The target is a bacterial SAP domain-containing protein.

Target sequence: MLESRPEFKDIKSFEEFNKYYWYREELSKVCKSLGLEYRGTKKELNYIIEEYFKGNKIKKIFKE

Starting antibody Fv, numbered sequentially along each chain: VH: QVQLVQSGAEVKKPGSSVKVSCKASGGISDIFGIGWVRQAPGQGLEWMGVIYLDIGRADYPQRFQGRVTITADESTATAYMELRSLRSDDTAVYYCARIRQDESGNQTLDYWGQGTLVTVSS VL: DIQMTQSPSSLSASVGDRVTITCRASDMISNDLNWYQHKPGEAPKLLIYSASSLQTGVPSRFSGSGSGTDFTLTINNLQPEDFATYYCQQYYGRYWSFGGGTKVEIK

Co-folded model of the target and the binder:
Amino acid sequence: MLESRPEFKDIKSFEEFNKYYWYREELSKVCKSLGLEYRGTKKELNYIIEEYFKGNKIKKIFKE
Amino acid sequence: QVQLVQSGAEVKKPGSSVKVSCKASGGISDIFGIGWVRQAPGQGLEWMGVIYLDIGRADYPQRFQGRVTITADESTATAYMELRSLRSDDTAVYYCARIRQDESGNQTLDYWGQGTLVTVSS
Amino acid sequence: DIQMTQSPSSLSASVGDRVTITCRASDMISNDLNWYQHKPGEAPKLLIYSASSLQTGVPSRFSGSGSGTDFTLTINNLQPEDFATYYCQQYYGRYWSFGGGTKVEIK
């Protein structure tokens, strides 16, 4: 890798996002900051972020 | 209490830019996001975009992509909306509003600035 | 993007009347719909959030109903201060949008 990972705020697509490694804790912070569901597995949080880039907001996956 | 105070009215020429400020006098630290809405004379409300304050990400609808930049400065508790390449049909009142998110995930524009009239005339 | 269509665009009514305003979304938006009141010379004011929840400080004569694509704002016992334009607004998608507005005029 010739460059470090860009800040999430500067990433323009899920394809770009998906070029980098993200810890679950980082995925959770991104989701929470965008008003999305932020509790869940790494797989679930990646799905939520993919949907965000498509224009869809997933605010709740789990019951209280 | 959150109070949103906007900068004063502006008169601009076509092709120029305008930057409207929105100061949160109660501080910005517990504000989820700041949205921007405009209303041209005789028209309805139009969504211009948002900045999510914790992460610093701004989202703009496609019609404003490339012309608008929404930013925030936490140290001065101020959000900004810059609209470039102004046209006469950008004449409008521009509002900032607090985006409130509650524990159920409801998102509202629950408190609004007083509005800033921007007049674009040749 | 999700388009919101309000109906009617304007109406006239008398004090004491029951007024109904409708809003239709171009796509399913669950309950992610707010209603705002906008009077000339003032900033818009939140009335209803999440389709049917009354905002604090808003008179109980205002109510909202609906889900999915079809939503209704009802004003019972219309008062002179209710003269305004009313807007629905969806927050379901990443990009928000408003309805075209309904102007309520008091006879």

All structures and binding outcomes here are in silico predictions, with designs compared by a model's interface score rather than by measurement.

## Step 1: Heavy-chain 104

Heavy-chain Ser104Asn, in CDR-H3, improved the modelled interface over the starting design. The serine had made no steady contact with the target, and the longer asparagine only grazed target Lys60. So marginal a contact does not readily explain the gain. This variant became the reference, the best design so far.

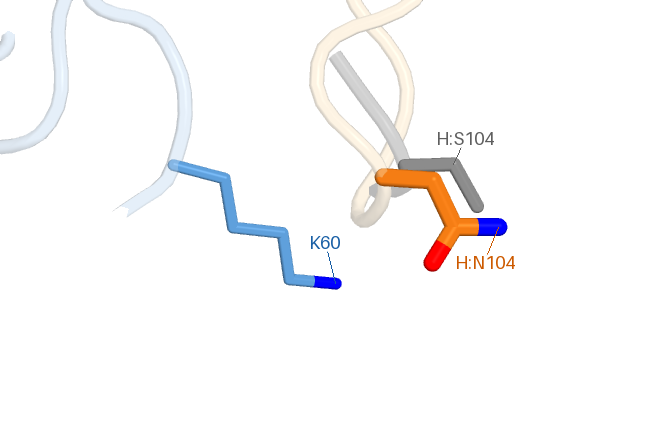
Heavy-chain Ser104Asn near target Lys60, with the old side chain gray, the new one orange and target residues blue, as in all close-ups. Each close-up shows one of several predicted models, with close polar atoms joined by dashes; the text follows the consensus of the predictions, so the two can differ.

## Step 2: Heavy-chain 101

Heavy-chain Gln101Tyr brought a large predicted loss. The CDR-H3 glutamine had lightly brushed target Lys32 and Gly35, whereas the tyrosine variant could not be placed confidently on the target. The ring may have been hard to accommodate in these surroundings, but there were no reliable contacts to confirm that. The reference kept Gln101.

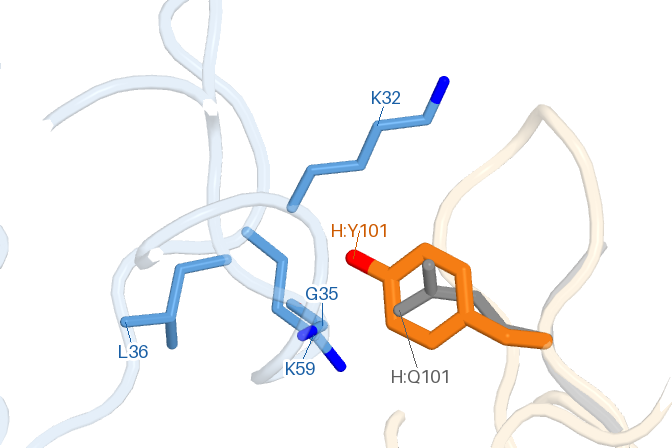
Heavy-chain Gln101Tyr laid onto the earlier pose, with target Lys32, Gly35, Leu36 and Lys59.

## Step 3: Heavy-chain 32 and 57

Heavy-chain Phe32Pro + Arg57Tyr was predicted to bind more tightly. In CDR-H1, Phe32 had rested against target Ser33, Leu34 and Gly35, and the proline made no steady contact. In CDR-H2, Tyr57 kept the arginine's packing on target Phe8, Lys9, Leu34 and Tyr52, but gave up its hydrogen bonds to Tyr52 and the backbone of Phe8 and Ile11.

Meanwhile, heavy-chain Ile55 gained packing on target Lys29 and Leu34, and heavy-chain Gln101 bonded to the target Lys32 backbone. The loops may have settled more snugly against this helix, though neither substitution can be credited alone. Both were carried forward.

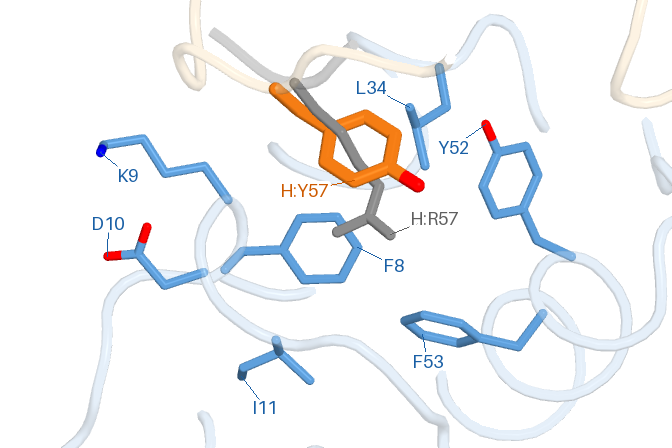
Heavy-chain Arg57Tyr among target Phe8, Lys9, Leu34, Tyr52 and neighbouring residues.

## Step 4: Light-chain 94

With light-chain Arg94Pro, the modelled interface deteriorated sharply. This CDR-L3 arginine had lain against target Tyr52 and Gly55 and hydrogen-bonded to the Phe53 backbone. No dependable pose emerged for the variant. Proline lacks both the arginine's reach and a backbone NH, and it constrains the loop, any of which could have mattered. Arg94 stayed.

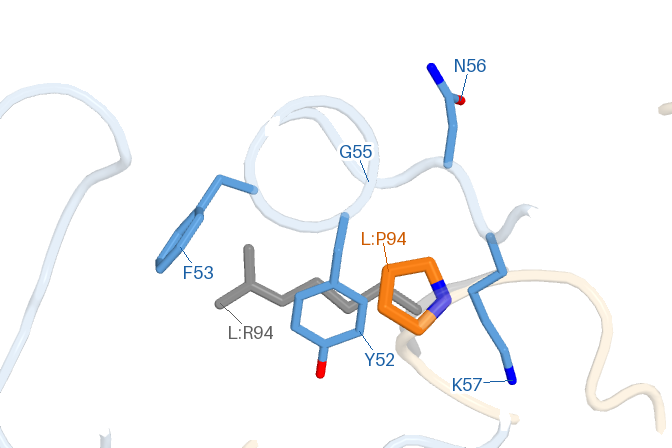
Light-chain Arg94Pro laid onto the earlier pose, with target Tyr52, Phe53, Gly55, Asn56 and Lys57.

## Step 5: Heavy-chain 57

Heavy-chain Tyr57Phe was superior by the score. The ring packed on the same target residues as before, Phe8, Lys9, Leu34 and Tyr52, so the contacts alone do not account for the difference. The tyrosine hydroxyl had made no hydrogen bond to the target, and removing it plausibly spared the cost of desolvating a polar group on a largely hydrophobic patch. Phe57 entered the reference.

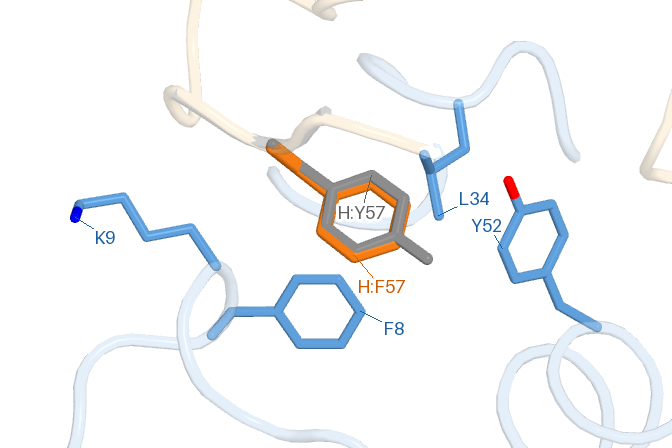
Heavy-chain Tyr57Phe against target Phe8, Lys9, Leu34 and Tyr52.

## Step 6: Heavy-chain 59

Heavy-chain Asp59Glu, in CDR-H2, was predicted to impair binding. The glutamate preserved the aspartate's hydrogen bond to target Tyr52 and added packing against it. However, heavy-chain Phe57 lost its own contact with that tyrosine, and light-chain Arg94 lost its bonds to the backbone of target Phe53 and Gly55. The extra methylene seems to have unsettled the neighbours, and the substitution was dropped.

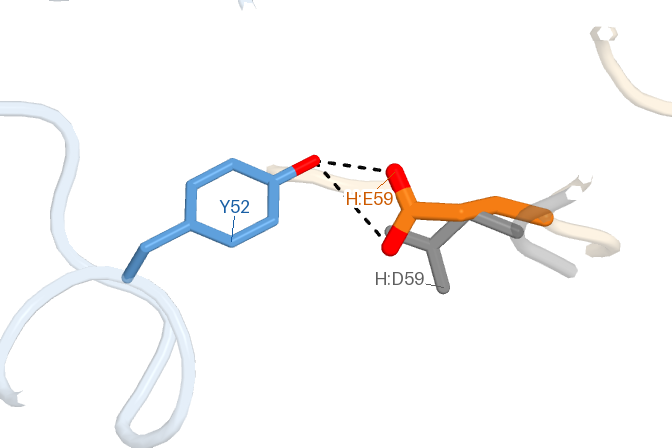
Heavy-chain Asp59Glu beside target Tyr52.

## Step 7: Heavy-chain 54 and 55

A large predicted loss followed heavy-chain Asp54Leu + Ile55His. Within CDR-H2, Asp54 had only skimmed target Lys29 and Ser33, while Ile55 had nestled among Phe8, Lys29, Val30, Ser33 and Leu34. The variant's placement was too uncertain to read. A polar imidazole in that hydrophobic niche is the likelier culprit, but the leucine was never tested separately. Neither was kept.

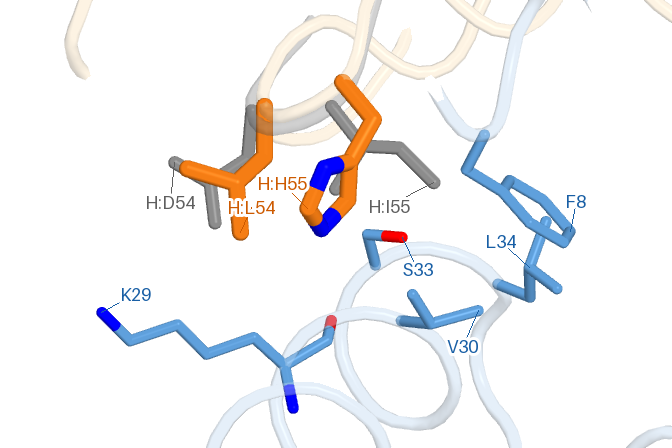
Heavy-chain Asp54Leu + Ile55His with target Phe8, Lys29, Val30, Ser33 and Leu34.

## Step 8: Heavy-chain 101 and light-chain 96

Heavy-chain Gln101Tyr + light-chain Trp96Tyr gave a predicted gain. The glutamine had bonded to the target Lys32 backbone; Tyr101 instead bonded to the backbone of Ser33 and Gly35 and packed along Ser33, Leu34 and Gly35. Position 96, in CDR-L3, only brushed target Lys57 with either ring. Elsewhere, heavy-chain Gln107 gained a bond to the target Gly35 backbone, light-chain Tyr91 packed on target Lys59, and the light-chain Gly93 backbone bonded to target Lys57.

The same Gln101Tyr had fared badly in step 2, when heavy-chain Phe32 still covered this stretch of the target. Removing that ring may have made room, or the smaller light-chain Tyr96 may have let the loops adjust; the variants do not separate these explanations. The pair became part of the reference.

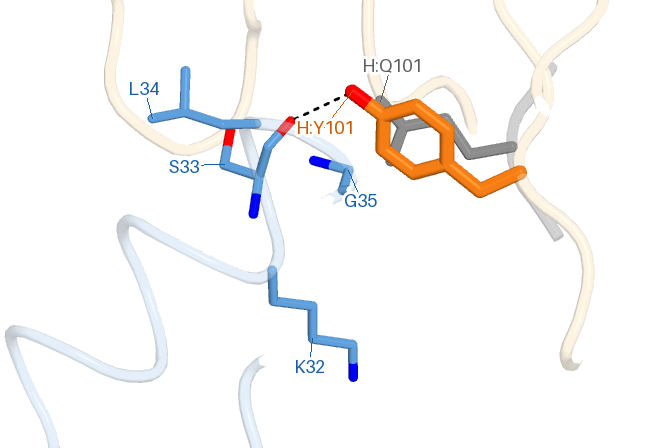
Heavy-chain Gln101Tyr along target Lys32, Ser33, Leu34 and Gly35.

## Step 9: Light-chain 94

Light-chain Arg94Leu was far inferior by the score. Leucine still packed on target Tyr52 and Gly55, but the hydrogen bond to the Phe53 backbone disappeared, as did the main-chain bond with Gly55. Packing alone was apparently insufficient at this helix end, where exposed carbonyls suit a long, positively charged donor. The arginine was retained.

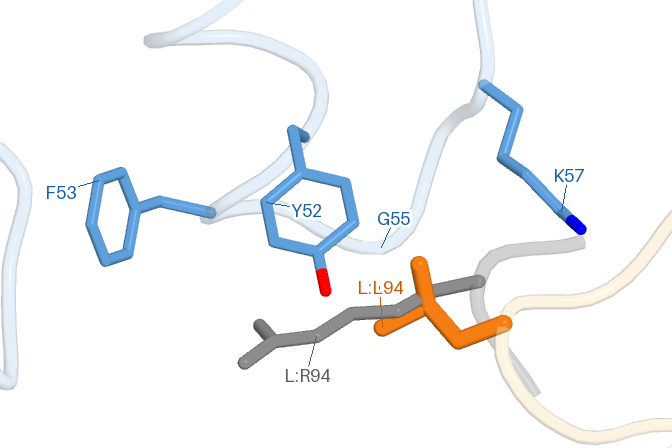
Light-chain Arg94Leu with target Tyr52, Phe53, Gly55 and Lys57.

## Step 10: Heavy-chain 107

Heavy-chain Gln107Arg was predicted to bind much more weakly. The CDR-H3 glutamine had bridged the target Gly35 backbone and Lys57 with hydrogen bonds, whereas arginine merely leaned on Gly35. Heavy-chain Tyr101 lost its packing on target Leu34 and its bond to Gly35, and light-chain Gly93 released target Lys57. A new bond from heavy-chain Asp54 to target Ser33 did not compensate.

An amide can both donate and accept hydrogen bonds, while arginine's side chain only donates and probably sat poorly beside a lysine. The reference was unchanged.

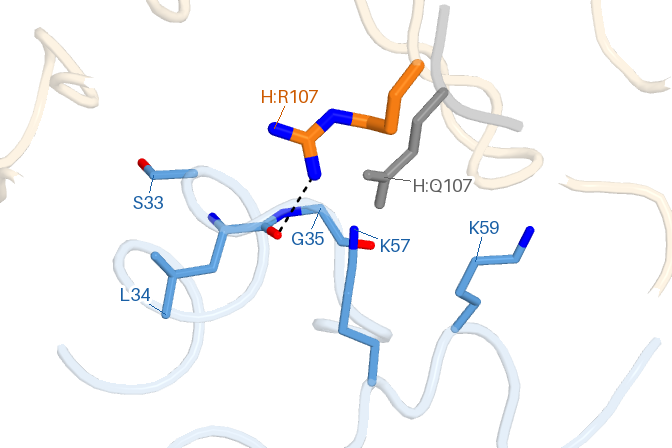
Heavy-chain Gln107Arg with target Ser33, Leu34, Gly35, Lys57 and Lys59.

## Step 11: Heavy-chain 59

The modelled interface deteriorated severely with heavy-chain Asp59Tyr. The aspartate had hydrogen-bonded to target Tyr52, and its replacement left no trustworthy pose. Taken with the milder setback from glutamate, this suggests a site with room for a short acceptor and little more. Asp59 remained.

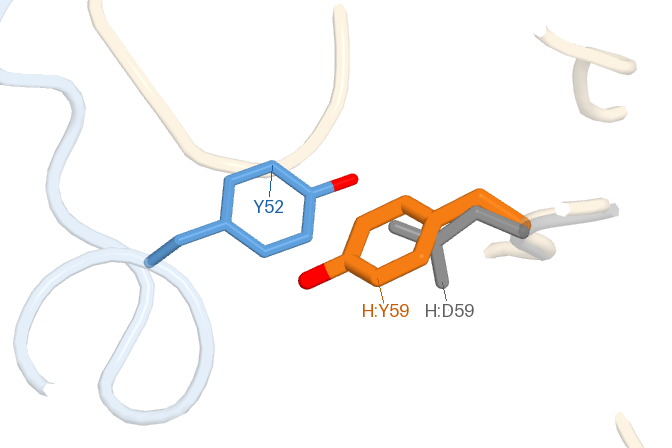
Heavy-chain Asp59Tyr laid onto the earlier pose, beside target Tyr52.

## Step 12: Heavy-chain 104

Heavy-chain Asn104Val left predicted binding essentially unchanged. Like asparagine, valine made only glancing contact with target Lys60. Since a hydrophobic side chain served about as well, the gain in step 1 probably did not depend on a specific bond from the amide. The reference kept Asn104.

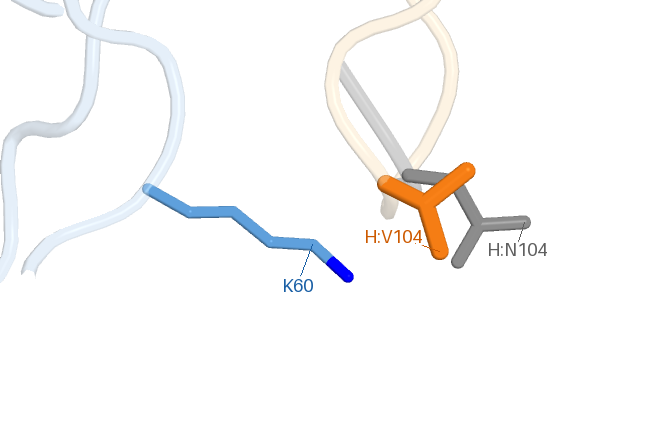
Heavy-chain Asn104Val near target Lys60.

## Step 13: Heavy-chain 52 and light-chain 94

Heavy-chain Tyr52Arg + light-chain Arg94Thr was predicted to impair binding greatly, and the antibody adopted a different pose. The CDR-H2 tyrosine had packed on target Leu34; the arginine instead bonded to the target Arg39 backbone and formed a salt bridge with Glu44. Light-chain Thr94 lay against target Lys43, having given up the arginine's contacts with Tyr52, Phe53 and Gly55. Changing two anchors together probably undid the original arrangement, and the new salt bridge was no substitute. Both substitutions were discarded.

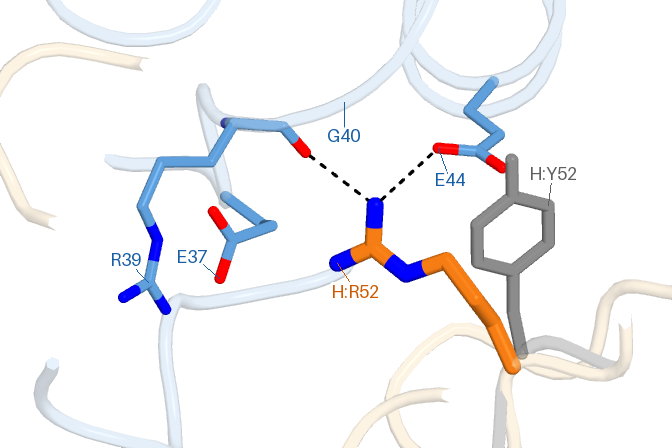
Heavy-chain Tyr52Arg, with the old binder laid onto the new pose, near target Glu37, Arg39, Gly40 and Glu44.

## Step 14: Heavy-chain 52 and 101

Heavy-chain Tyr52Phe + Tyr101Glu produced a large predicted loss. Phe52 preserved the packing on target Leu34, but Glu101 only grazed target Lys32, Gly35 and Lys60, forfeiting the tyrosine's packing and backbone bonds. Contacts from heavy-chain Ile55 to target Val30, heavy-chain Phe57 to target Tyr52 and heavy-chain Gln107 to target Gly35 also vanished. The pattern points toward the glutamate, whose side chain cannot donate to backbone carbonyls, although Phe52 was not tested alone. The reference stood.

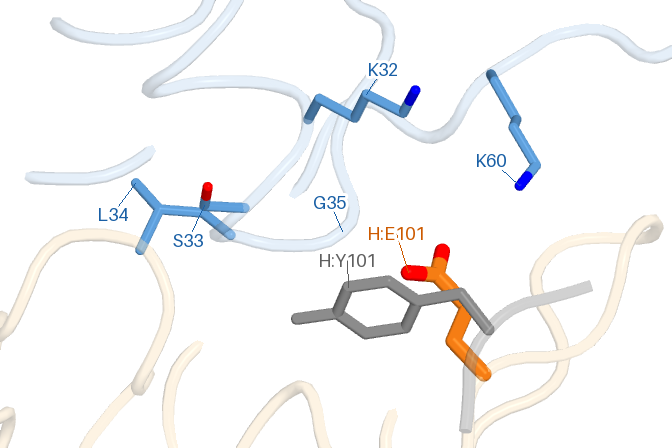
Heavy-chain Tyr101Glu with target Lys32, Ser33, Leu34, Gly35 and Lys60.

## Step 15: Light-chain 92

Light-chain Tyr92Ile scored about level with the reference. The CDR-L3 tyrosine had scarcely reached target Lys57 and Lys59. Isoleucine formed a main-chain hydrogen bond with Lys57, while light-chain Tyr91 lost its backbone bond to the same residue. One bond seems to have been traded for another, with little role for the side chain. Tyr92 was retained.

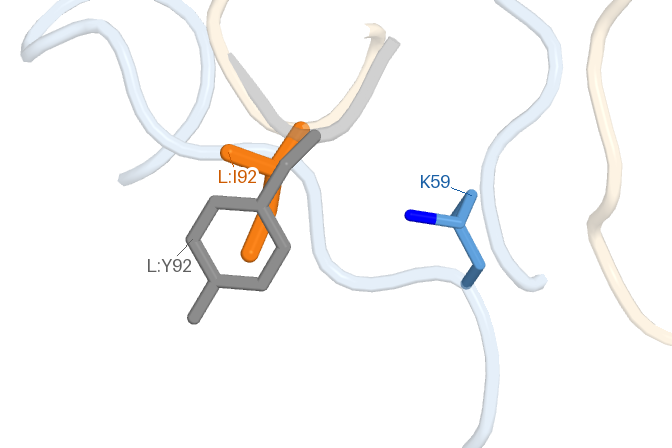
Light-chain Tyr92Ile near target Lys59.

## Step 16: Heavy-chain 59 and light-chain 91

Heavy-chain Asp59Glu + light-chain Tyr91Ile was inferior by the score. Glu59 again bonded to and packed on target Tyr52, and heavy-chain Phe57 again lost that contact. In CDR-L3, Ile91 kept the backbone bond to target Lys57 but not the tyrosine's packing on Lys59.

New bonds from heavy-chain Asn106 to target Lys59 and from light-chain Tyr96 to target Lys57 came alongside lost contacts from heavy-chain Tyr101 to target Ser33 and from heavy-chain Gln107 to target Gly35. Asp59Glu had already been unfavorable alone, so the isoleucine's share is uncertain. Neither was adopted.

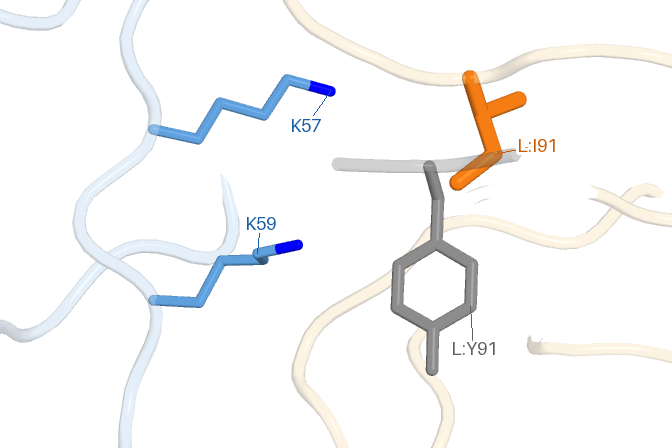
Light-chain Tyr91Ile with target Lys57 and Lys59.

## The final design

The best design was the one from step 8, carrying heavy-chain Phe32Pro + Arg57Phe + Gln101Tyr + Ser104Asn and light-chain Trp96Tyr. Its interface was confidently modelled and far superior by the score to the starting design's.

Final sequence: VH: QVQLVQSGAEVKKPGSSVKVSCKASGGISDIPGIGWVRQAPGQGLEWMGVIYLDIGFADYPQRFQGRVTITADESTATAYMELRSLRSDDTAVYYCARIRYDENGNQTLDYWGQGTLVTVSS VL: DIQMTQSPSSLSASVGDRVTITCRASDMISNDLNWYQHKPGEAPKLLIYSASSLQTGVPSRFSGSGSGTDFTLTINNLQPEDFATYYCQQYYGRYYSFGGGTKVEIK

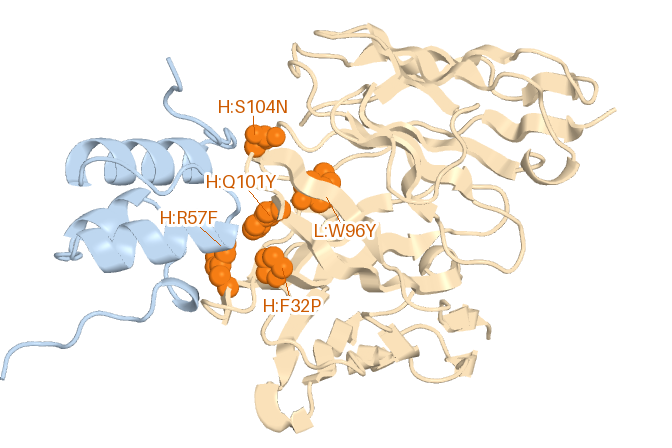
The final complex, with the target pale blue, the binder pale orange and side chains that differ from the start as orange spheres.

## What the target wants

The predictions favor hydrophobic cover for the patch formed by target Phe8, Val30, Leu34 and Tyr52, supplied by an aromatic ring at heavy-chain 52, isoleucine at 55 and phenylalanine at 57. Along target Ser33 to Gly35, they favor heavy-chain Tyr101, which both packs and bonds to the backbone, though it succeeded only in a design that included heavy-chain Pro32 and light-chain Tyr96.

The polar contacts appear to need particular lengths and chemistry: a short aspartate at heavy-chain 59 for target Tyr52, a neutral amide at heavy-chain 107 between target Gly35 and Lys57, and arginine at light-chain 94 for the target Phe53 backbone. Light-chain Asp32 forms a salt bridge with target Lys59, while light-chain Tyr91 and Gly93 hold target Lys57 through their backbones. Heavy-chain 104 and light-chain 92 each tolerated a branched hydrophobic replacement.

The predictions argue against enlarging heavy-chain 59, placing a positive charge at heavy-chain 107 or replacing light-chain Arg94. Less certainly, since these substitutions came in pairs, they also disfavor histidine at heavy-chain 55 and charged side chains at heavy-chain 52 and 101.